# Mutations in a minibinder designed against a TonB C-terminal domain

The target was a TonB C-terminal domain-containing protein from Alphaproteobacteria, and the sequence used may represent a single domain of it.

Target sequence: MKHLILASLFVAGAAAAAPTLETGSGDWSNVPQMHPRGSATIDTDVVTAMIGLVDSGECNIPGQRPGRISMSVPFLTKFDAQGLAERVVIRPVGCTRADGLLAQEVRRMVETRIFRPEGGEQEGWFRGEIAFSYFRE

The site centred on a target strand that includes A131 to R136 and leads into E137, flanked by the loop around P36 to I42 and by R68. The starting design, a 69-residue minibinder, paired its first strand with that target strand through backbone hydrogen bonds and laid its helix alongside.

Starting sequence: MIKRKVIAHINPEEKDGKPIQKIKFEAYKVDEKGKIIKKLKEEVEDMEIEEVLDKVEDKMEELMKELRR

Modelled complex:
């Protein structure tokens, strides 16, 4: 009986080794990268909404203009001990509404296991990236 | 009026133990009624991650030029 408490603490301690990360710094170079399993294509509805935000002038995103969008969106995901997403953070693109659309799309990709932990660990912070370009004339 | 669109999807992958960028391009020429009258698809694998968007943009301009023919 006396040793059951020790075994529980040992198992819990071994499973809870996730590091703390300052996500606001923007330096994610030490975060292990994950690669998409299958197609990481941004949903057509999200692309259309992004185009609309730039076309209307609601979003003034650096480097983007109506009919010429080309962006890469780095993101972080914190996974729990079961490999399920706890938190998703994107690098802001310069427009709050666009950030929201992209964060929602990244969460969908993580929750559908397009992005998932690599290298044997299921818990902790991992970084990924989605990108797309759209030219129209 | 005729419309021309080019879309690129950029997927980081691993091939033979090396990181690559797999890029899928779709290019469409569309008439005034919304009918696709020309369609091009191309896939490129790029082993270098730096400047990938510049290379993608160059390819998209090449495909746009092809749609103008």
């Amino acid at each position: 009986m006396k040793h059951l408490i020790l075994a529980s603490l040992f198992v819990a301690g071994a499973a809870a080794a996730a590091p703390t990360l300052e996500t606001g710094s923007g330096d994610w170079s030490n975060v292990p990268q994950m690669h998409p399993r299958g197609s990481a294509t941004i949903d057509t509805d999200v692309v259309t909404a992004m185009i609309g935000l730039v076309d209307s002038g609601e979003c003034n995103i650096p480097g983007q203009r109506p009919g010429r969008i080309s962006m890469s969106v780095p993101f972080l995901t914190k996974f729990d001990a079961q490999g399920l997403a706890e938190r998703v953070v994107i690098r802001p693109v310069g427009c709050t509404r666009a950030d929201g659309l992209l964060a929602q799309e990244v969460r969908r990709m993580v929750e559908t296991r397009i992005f998932r932990p690599e290298g044997g660990e299921q818990e902790g912070w991992f970084r990924g990236e989605i990108a797309f370009s759209y030219f129209r004339e | 009026m005729i419309k021309r669109k080019v879309i690129a999807h950029i997927n980081p992958e691993e091939k033979d133990g090396k990181p690559i960028q797999k890029i899928k391009f779709e290019a469409y020429k569309v008439d005034e009624k919304g009918k696709i009258i020309k369609k091009l698809k191309e896939e490129v694998e790029d082993m270098e991650i730096e400047e990938v968007l510049d290379k993608v943009e160059d390819k998209m301009e090449e495909l746009m030029k092809e749609l103008r023919r």

All structures and binding outcomes described here came from computation, not experiment. Each mutant was compared with its parent, the best design up to that point. Mutations always refer to binder residues.

## 1. I2Y/K3H/M60R/R68N

Swapping in I2Y/K3H/M60R/R68N was predicted to weaken binding greatly. In the parent, binder I2 and K3 only grazed target E137, whereas helix residue M60 lay against target S133, Y134 and F135, and binder R68 formed a salt bridge with E137. The mutant could not be placed reliably on the target. Losing that bridge or putting a positive charge near target R68 may have contributed.

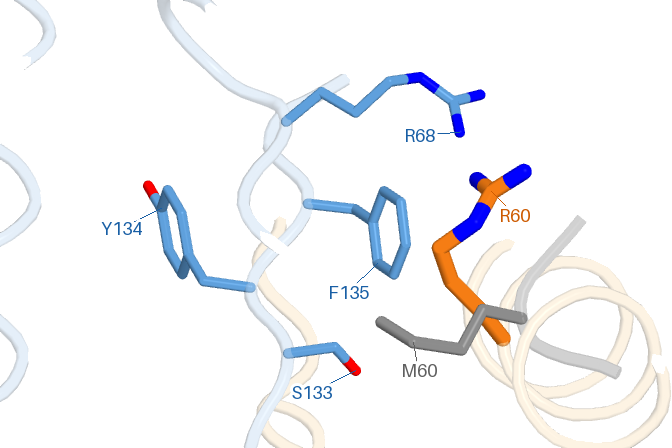
M60R near target R68, S133, Y134 and F135, with the old side chain in gray, the new one in orange and target residues in blue. Throughout, dashed lines are the polar contacts of just the one model drawn; the discussion ignores those that don't recur across predictions.

## 2. H9F/N11V/E57M/E61M

With H9F/N11V/E57M/E61M included, the binder was expected to fall far short of the parent. On the binder strand, H9 had rested on target T41 and N11 had hydrogen-bonded to the backbone of target A40. On the helix, E57 had bonded to target S70 and E61 had paired with target R68. The nonpolar replacements could not supply those polar interactions, which may explain why no dependable complex emerged.

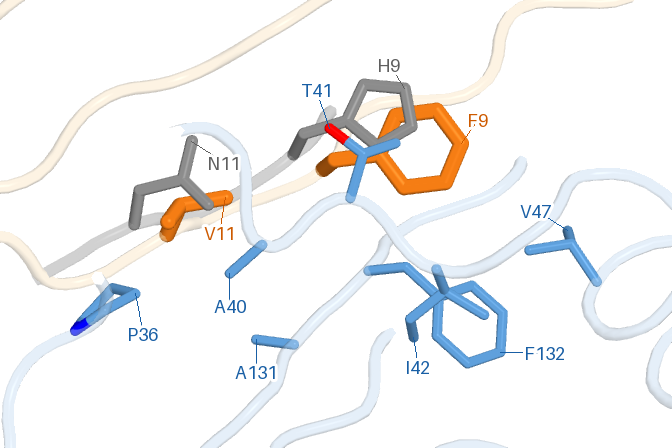
H9F and N11V near target P36, A40, T41, I42, V47, A131 and F132.

## 3. I10M/R68T

I10M/R68T rendered the binder less potent in the prediction, and its position on the target became uncertain. Binder I10 had packed against target A131, and methionine is more flexible and less inclined to form a strand. Threonine could not replace the salt bridge from binder R68 to target E137. Either change could have been responsible.

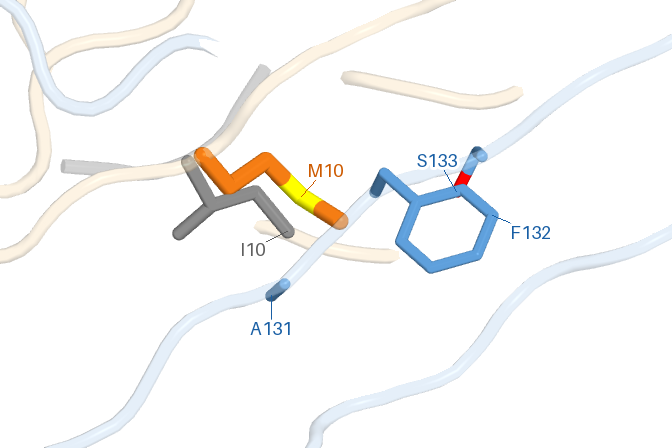
I10M beside target A131, F132 and S133.

## 4. K5F/V30K/L53E/E61K

Introducing K5F/V30K/L53E/E61K gave a weaker predicted binder. Binder F5 kept the lysine's contact with target Y134 and also reached R136, while binder K30 merely brushed target T48. The helix, however, lost the packing of L53 on target M71 and S72, the contacts of E61 with target R68 and F135, and the hold of E57 on target S70. These losses probably outweighed any gain on the strand.

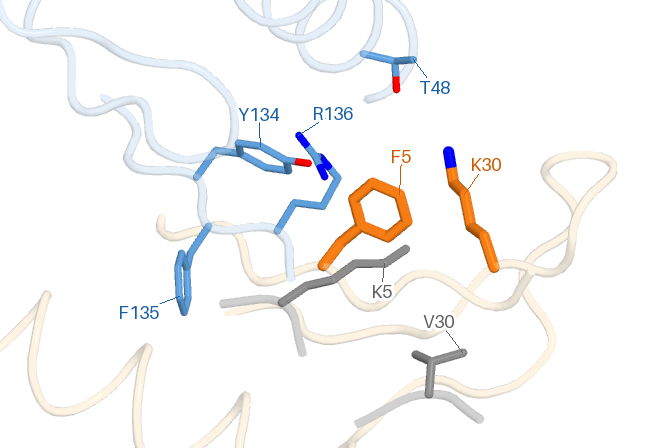
K5F and V30K with target T48, Y134, F135 and R136.

## 5. R4V

Carrying R4V alone, the binder was predicted to underperform the parent. Valine on the first strand kept both the backbone hydrogen bond and the packing with target E137, so the contacts did not explain the decline. Removing a positive charge near that glutamate was one possible cause.

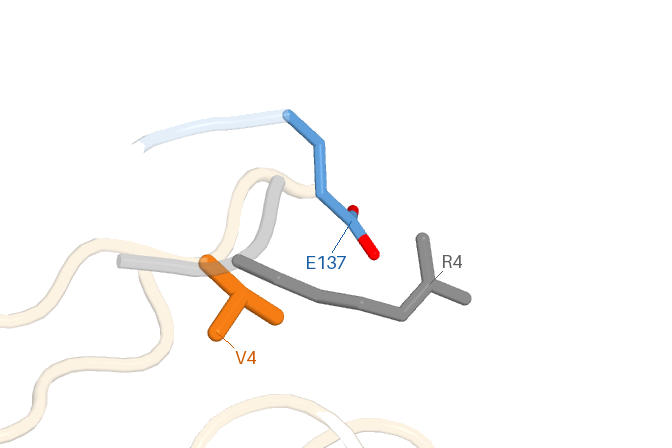
R4V beside target E137.

## 6. I10V/M60I

I10V/M60I made the modelled binder far less potent, with no trustworthy bound arrangement. Valine shortened the binder side chain facing target A131. Isoleucine replaced the flexible methionine lying over target S133 to F135, and its branching close to the backbone may have suited neither that surface nor the binder helix. The effects were not separated.

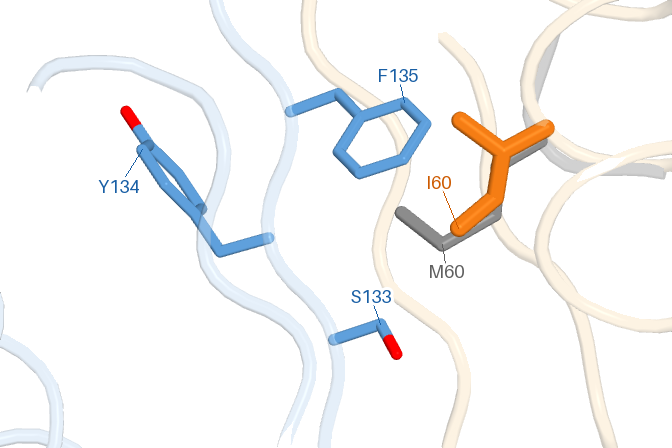
M60I, laid onto the earlier design's pose, with target S133, Y134 and F135.

## 7. L53T/R68V

Swapping in L53T/R68V lowered predicted affinity. Neither of the shorter helix residues stayed in contact, so the packing on target M71 and S72 and the helix's salt bridge to target E137 disappeared. Binder R4 took up a salt bridge with E137, apparently without making up the loss. Binder K3 also came near the like-charged target R136, and binder E57 left target S70.

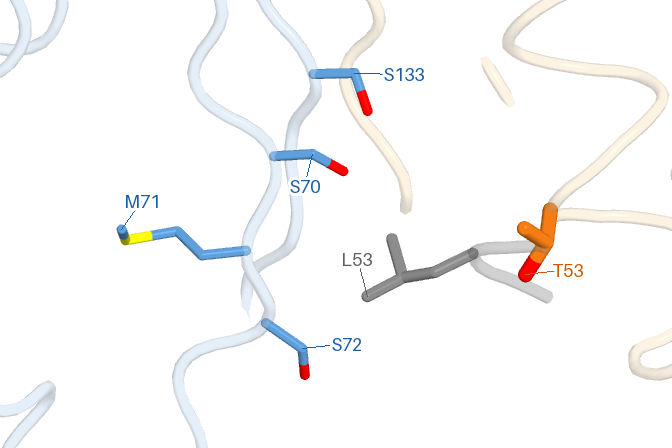
L53T near target S70, M71, S72 and S133.

## 8. P12K

With P12K in place, the binder was expected to outbind the parent. Proline, late in the first strand, had packed on target P36. Lysine instead lay against target E129 and formed a salt bridge with it, and binder K24 gained a hydrogen bond to target S39. The new charge pair plausibly secured this end of the strand. This mutant became the parent.

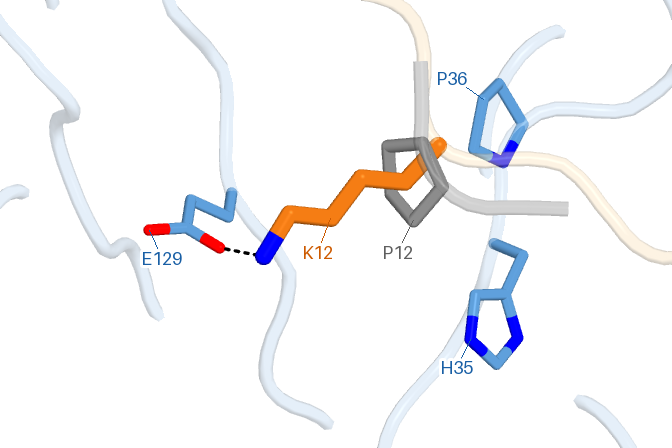
P12K with target H35, P36 and E129.

## 9. K5Y

K5Y left the binder about as potent as the parent in the prediction. Tyrosine covered target Y134 and R136, as lysine did in this parent, while binder R4, L53 and E57 lost contacts with target E137, M71 and S70, respectively. The ring seemed to be accommodated without net benefit, and the parent was retained.

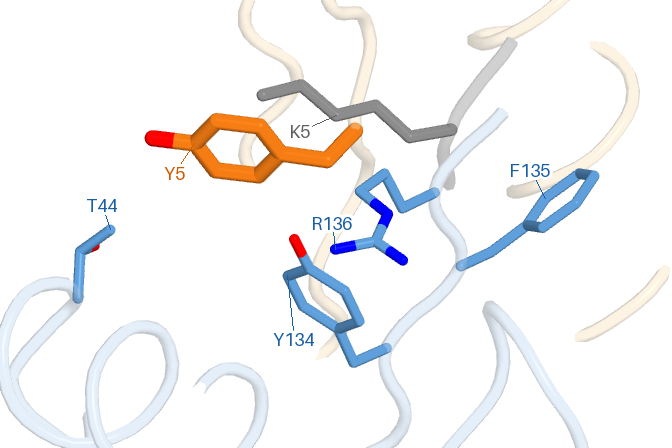
K5Y with target T44, Y134, F135 and R136.

## 10. K12P/L53E

Introducing K12P/L53E produced a much weaker predicted binder that found no reliable placement. Restoring proline removed the salt bridge to target E129, and glutamate put a charge where leucine had touched target M71. The mutant differed from the starting design only by L53E, which suggested that this charge was also unfavorable, although mutant 4 had still docked with it.

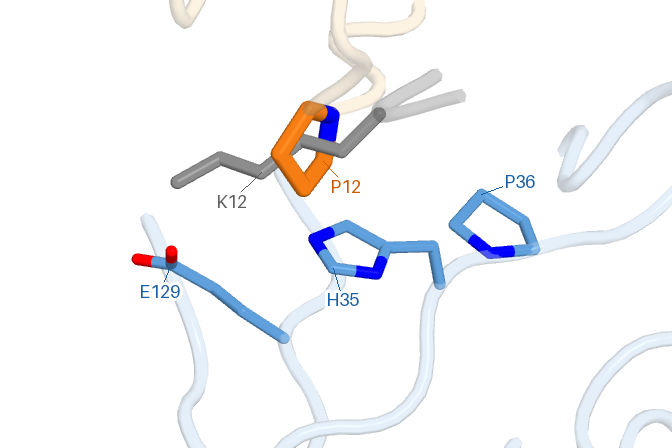
K12P with target H35, P36 and E129.

## 11. N11I/E57M/E61S/R68I

When it included N11I/E57M/E61S/R68I, the binder was predicted to trail the parent by a wide margin. Binder N11 had hydrogen-bonded to target S39 and A40, and binder E57 to target S70. Binder E61 and R68 had formed salt bridges with target R68 and E137, respectively. No credible complex was obtained, possibly because so many polar interactions were removed together.

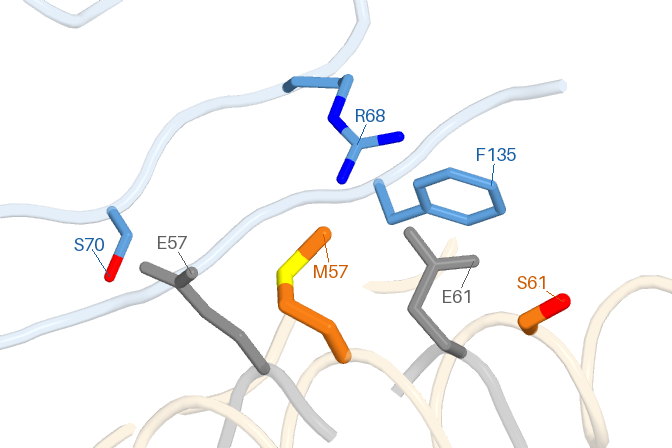
E57M and E61S with target R68, S70 and F135.

## 12. M64D

M64D alone sharply reduced modelled potency and left the binding mode unresolved. This helix methionine had stretched across target F135, R136 and E137. Aspartate is too short to cover the same surface and would bring a negative charge near an aromatic ring and a glutamate. The position therefore appeared to need a long, nonpolar side chain.

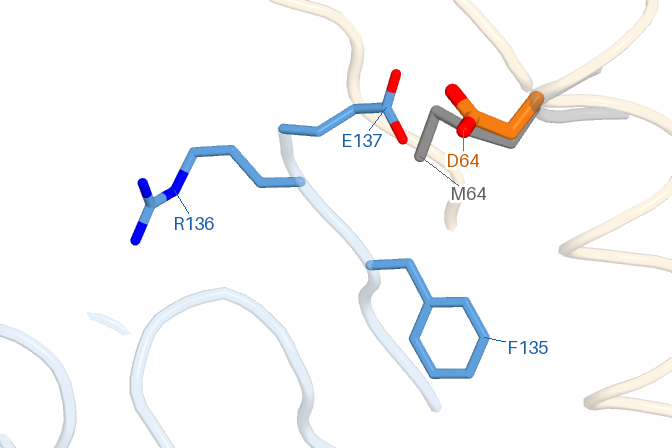
M64D, laid onto the earlier design's pose, with target F135, R136 and E137.

## 13. K22R/M60Q

Swapping in K22R/M60Q yielded a stronger predicted binder, which became the parent. Binder Q60 still packed on target F135 and added hydrogen bonds to target R68 and to the side chain and backbone of target S133. Binder R22, on the second strand, only skimmed target S39. Binder E57 exchanged its bond with target S70 for a salt bridge with target R65, while binder K24 and L53 left target S39 and M71.

Glutamine was the likelier contributor, though it was not tested alone. Unbranched near the backbone and uncharged like methionine, it could also satisfy the polar groups beside F135.

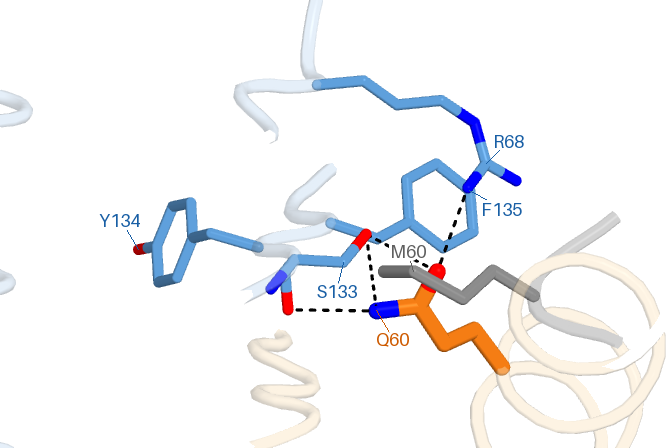
M60Q with target R68, S133, Y134 and F135.

## 14. H9F/E48L

With H9F/E48L included, the binder was expected to perform far below the parent, and it could not be docked with confidence. Binder H9 had packed on target T41 and I42 and hydrogen-bonded to the I42 backbone, a bond that a phenyl ring cannot make. Binder E48 lay in a loop without lasting target contact, so any effect of leucine there may have been indirect.

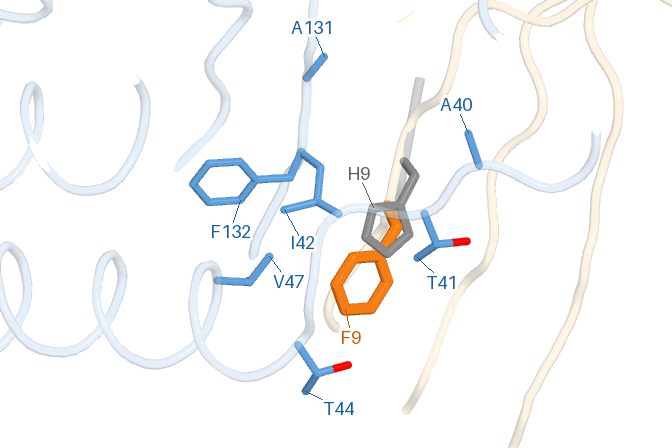
H9F with target A40, T41, I42, T44, V47, A131 and F132.

## 15. K5Y/H9F/E13L/E51Q

K5Y/H9F/E13L/E51Q rendered the binder more potent in the prediction, and all four mutations were carried forward. Binder Y5 extended from target Y134 to R136, and binder F9 kept the packing on target T41 and I42 without the hydrogen bond. Binder L13 settled on target P36, which glutamate had scarcely reached, and binder I7 gained contact with target V47. Loop position 51 stayed clear of the target.

Broader nonpolar packing along the strand may have helped, but no single mutation could be credited. H9F was evidently tolerated here, which cast suspicion on E48L, or its combination with H9F, in mutant 14.

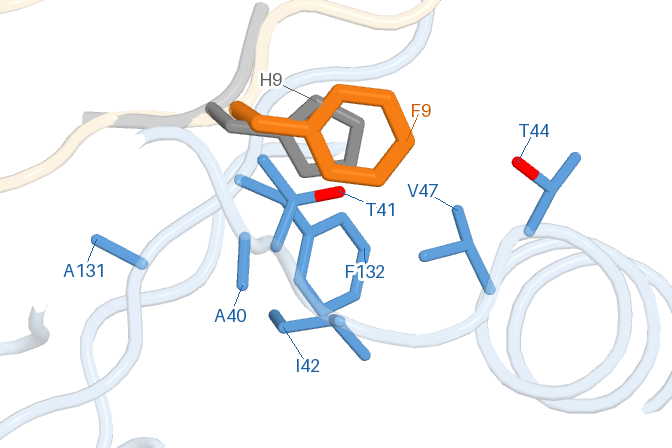
H9F with target A40, T41, I42, T44, V47, A131 and F132.

## 16. E57K/R68K

Introducing E57K/R68K weakened predicted binding. Binder K68 preserved the salt bridge with target E137, but binder K57 placed a like charge beside target R65, where glutamate had formed a salt bridge. Binder R4 also lost its backbone bond to E137, although binder Y5 and I36 gained packing on target I51 and T44. Repulsion at position 57 was the more plausible cause.

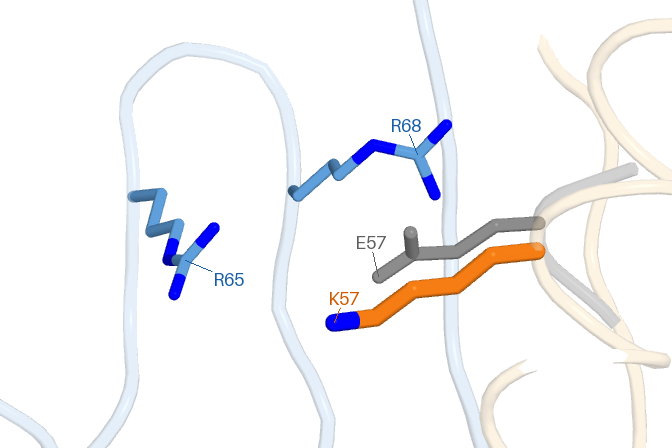
E57K with target R65 and R68.

## 17. V30K/K65E

With V30K/K65E present, the binder was predicted to outbind the parent, and both mutations were kept. Neither position 30 on the second strand nor position 65 on the helix touched the target consistently before or after, so the contacts did not account for the gain.

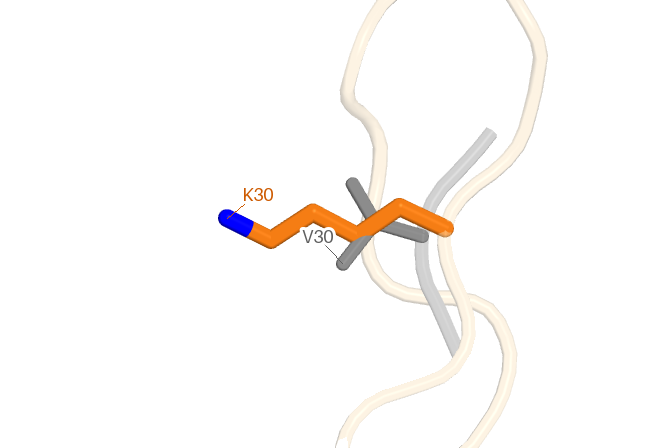
V30K, with no target residue close enough to be drawn.

## The final design

Mutant 17 was the best design overall, with a confidently modelled interface and much stronger predicted binding than the starting design. It carried K5Y/H9F/P12K/E13L/K22R/V30K/E51Q/M60Q/K65E.

Final sequence: MIKRYVIAFINKLEKDGKPIQRIKFEAYKKDEKGKIIKKLKEEVEDMEIEQVLDKVEDKQEELMEELRR

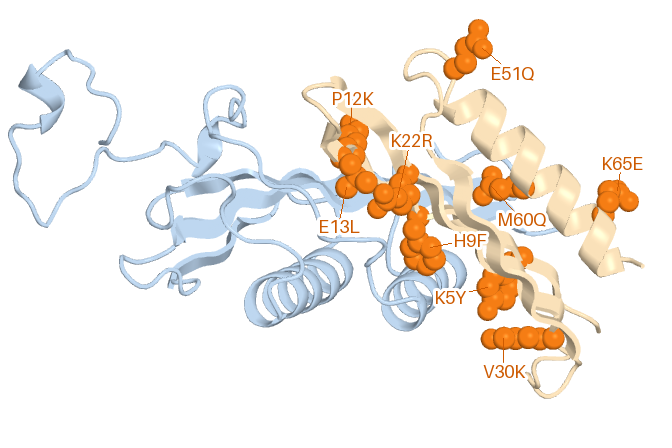
The final complex, with the target in pale blue, the binder in pale orange and side chains that differ from the start as orange spheres.

## What the predictions favored at this site

The predictions favored a binder strand whose backbone at positions 4, 6, 8 and 10 paired with target E137, F135, S133 and A131. Positive side chains suited both ends, with binder R4 near target E137 and binder K12 at target E129, each supported by a single mutation. Along the strand, aromatic or aliphatic binder residues at 5, 7, 9 and 13 covered target Y134, V47, I42 and P36, while binder N11 bonded to the target loop. Neighboring binder strands added hydrogen bonds to target G38, S39 and T44.

On the binder helix, the favored pattern was glutamate at 57 and 61 facing target R65 and R68, glutamine at 60 bonding to target S133, methionine at 64 over target F135, and a positive residue at 68 for target E137. The clearest things to avoid were aspartate at binder position 64 and loss of the arginine at 4 or the lysine at 12. Evidence from combined mutations also argued against lysine at 57 or 61, arginine or isoleucine at 60, glutamate at 53, and stripping polar side chains from positions 11, 57, 61 and 68.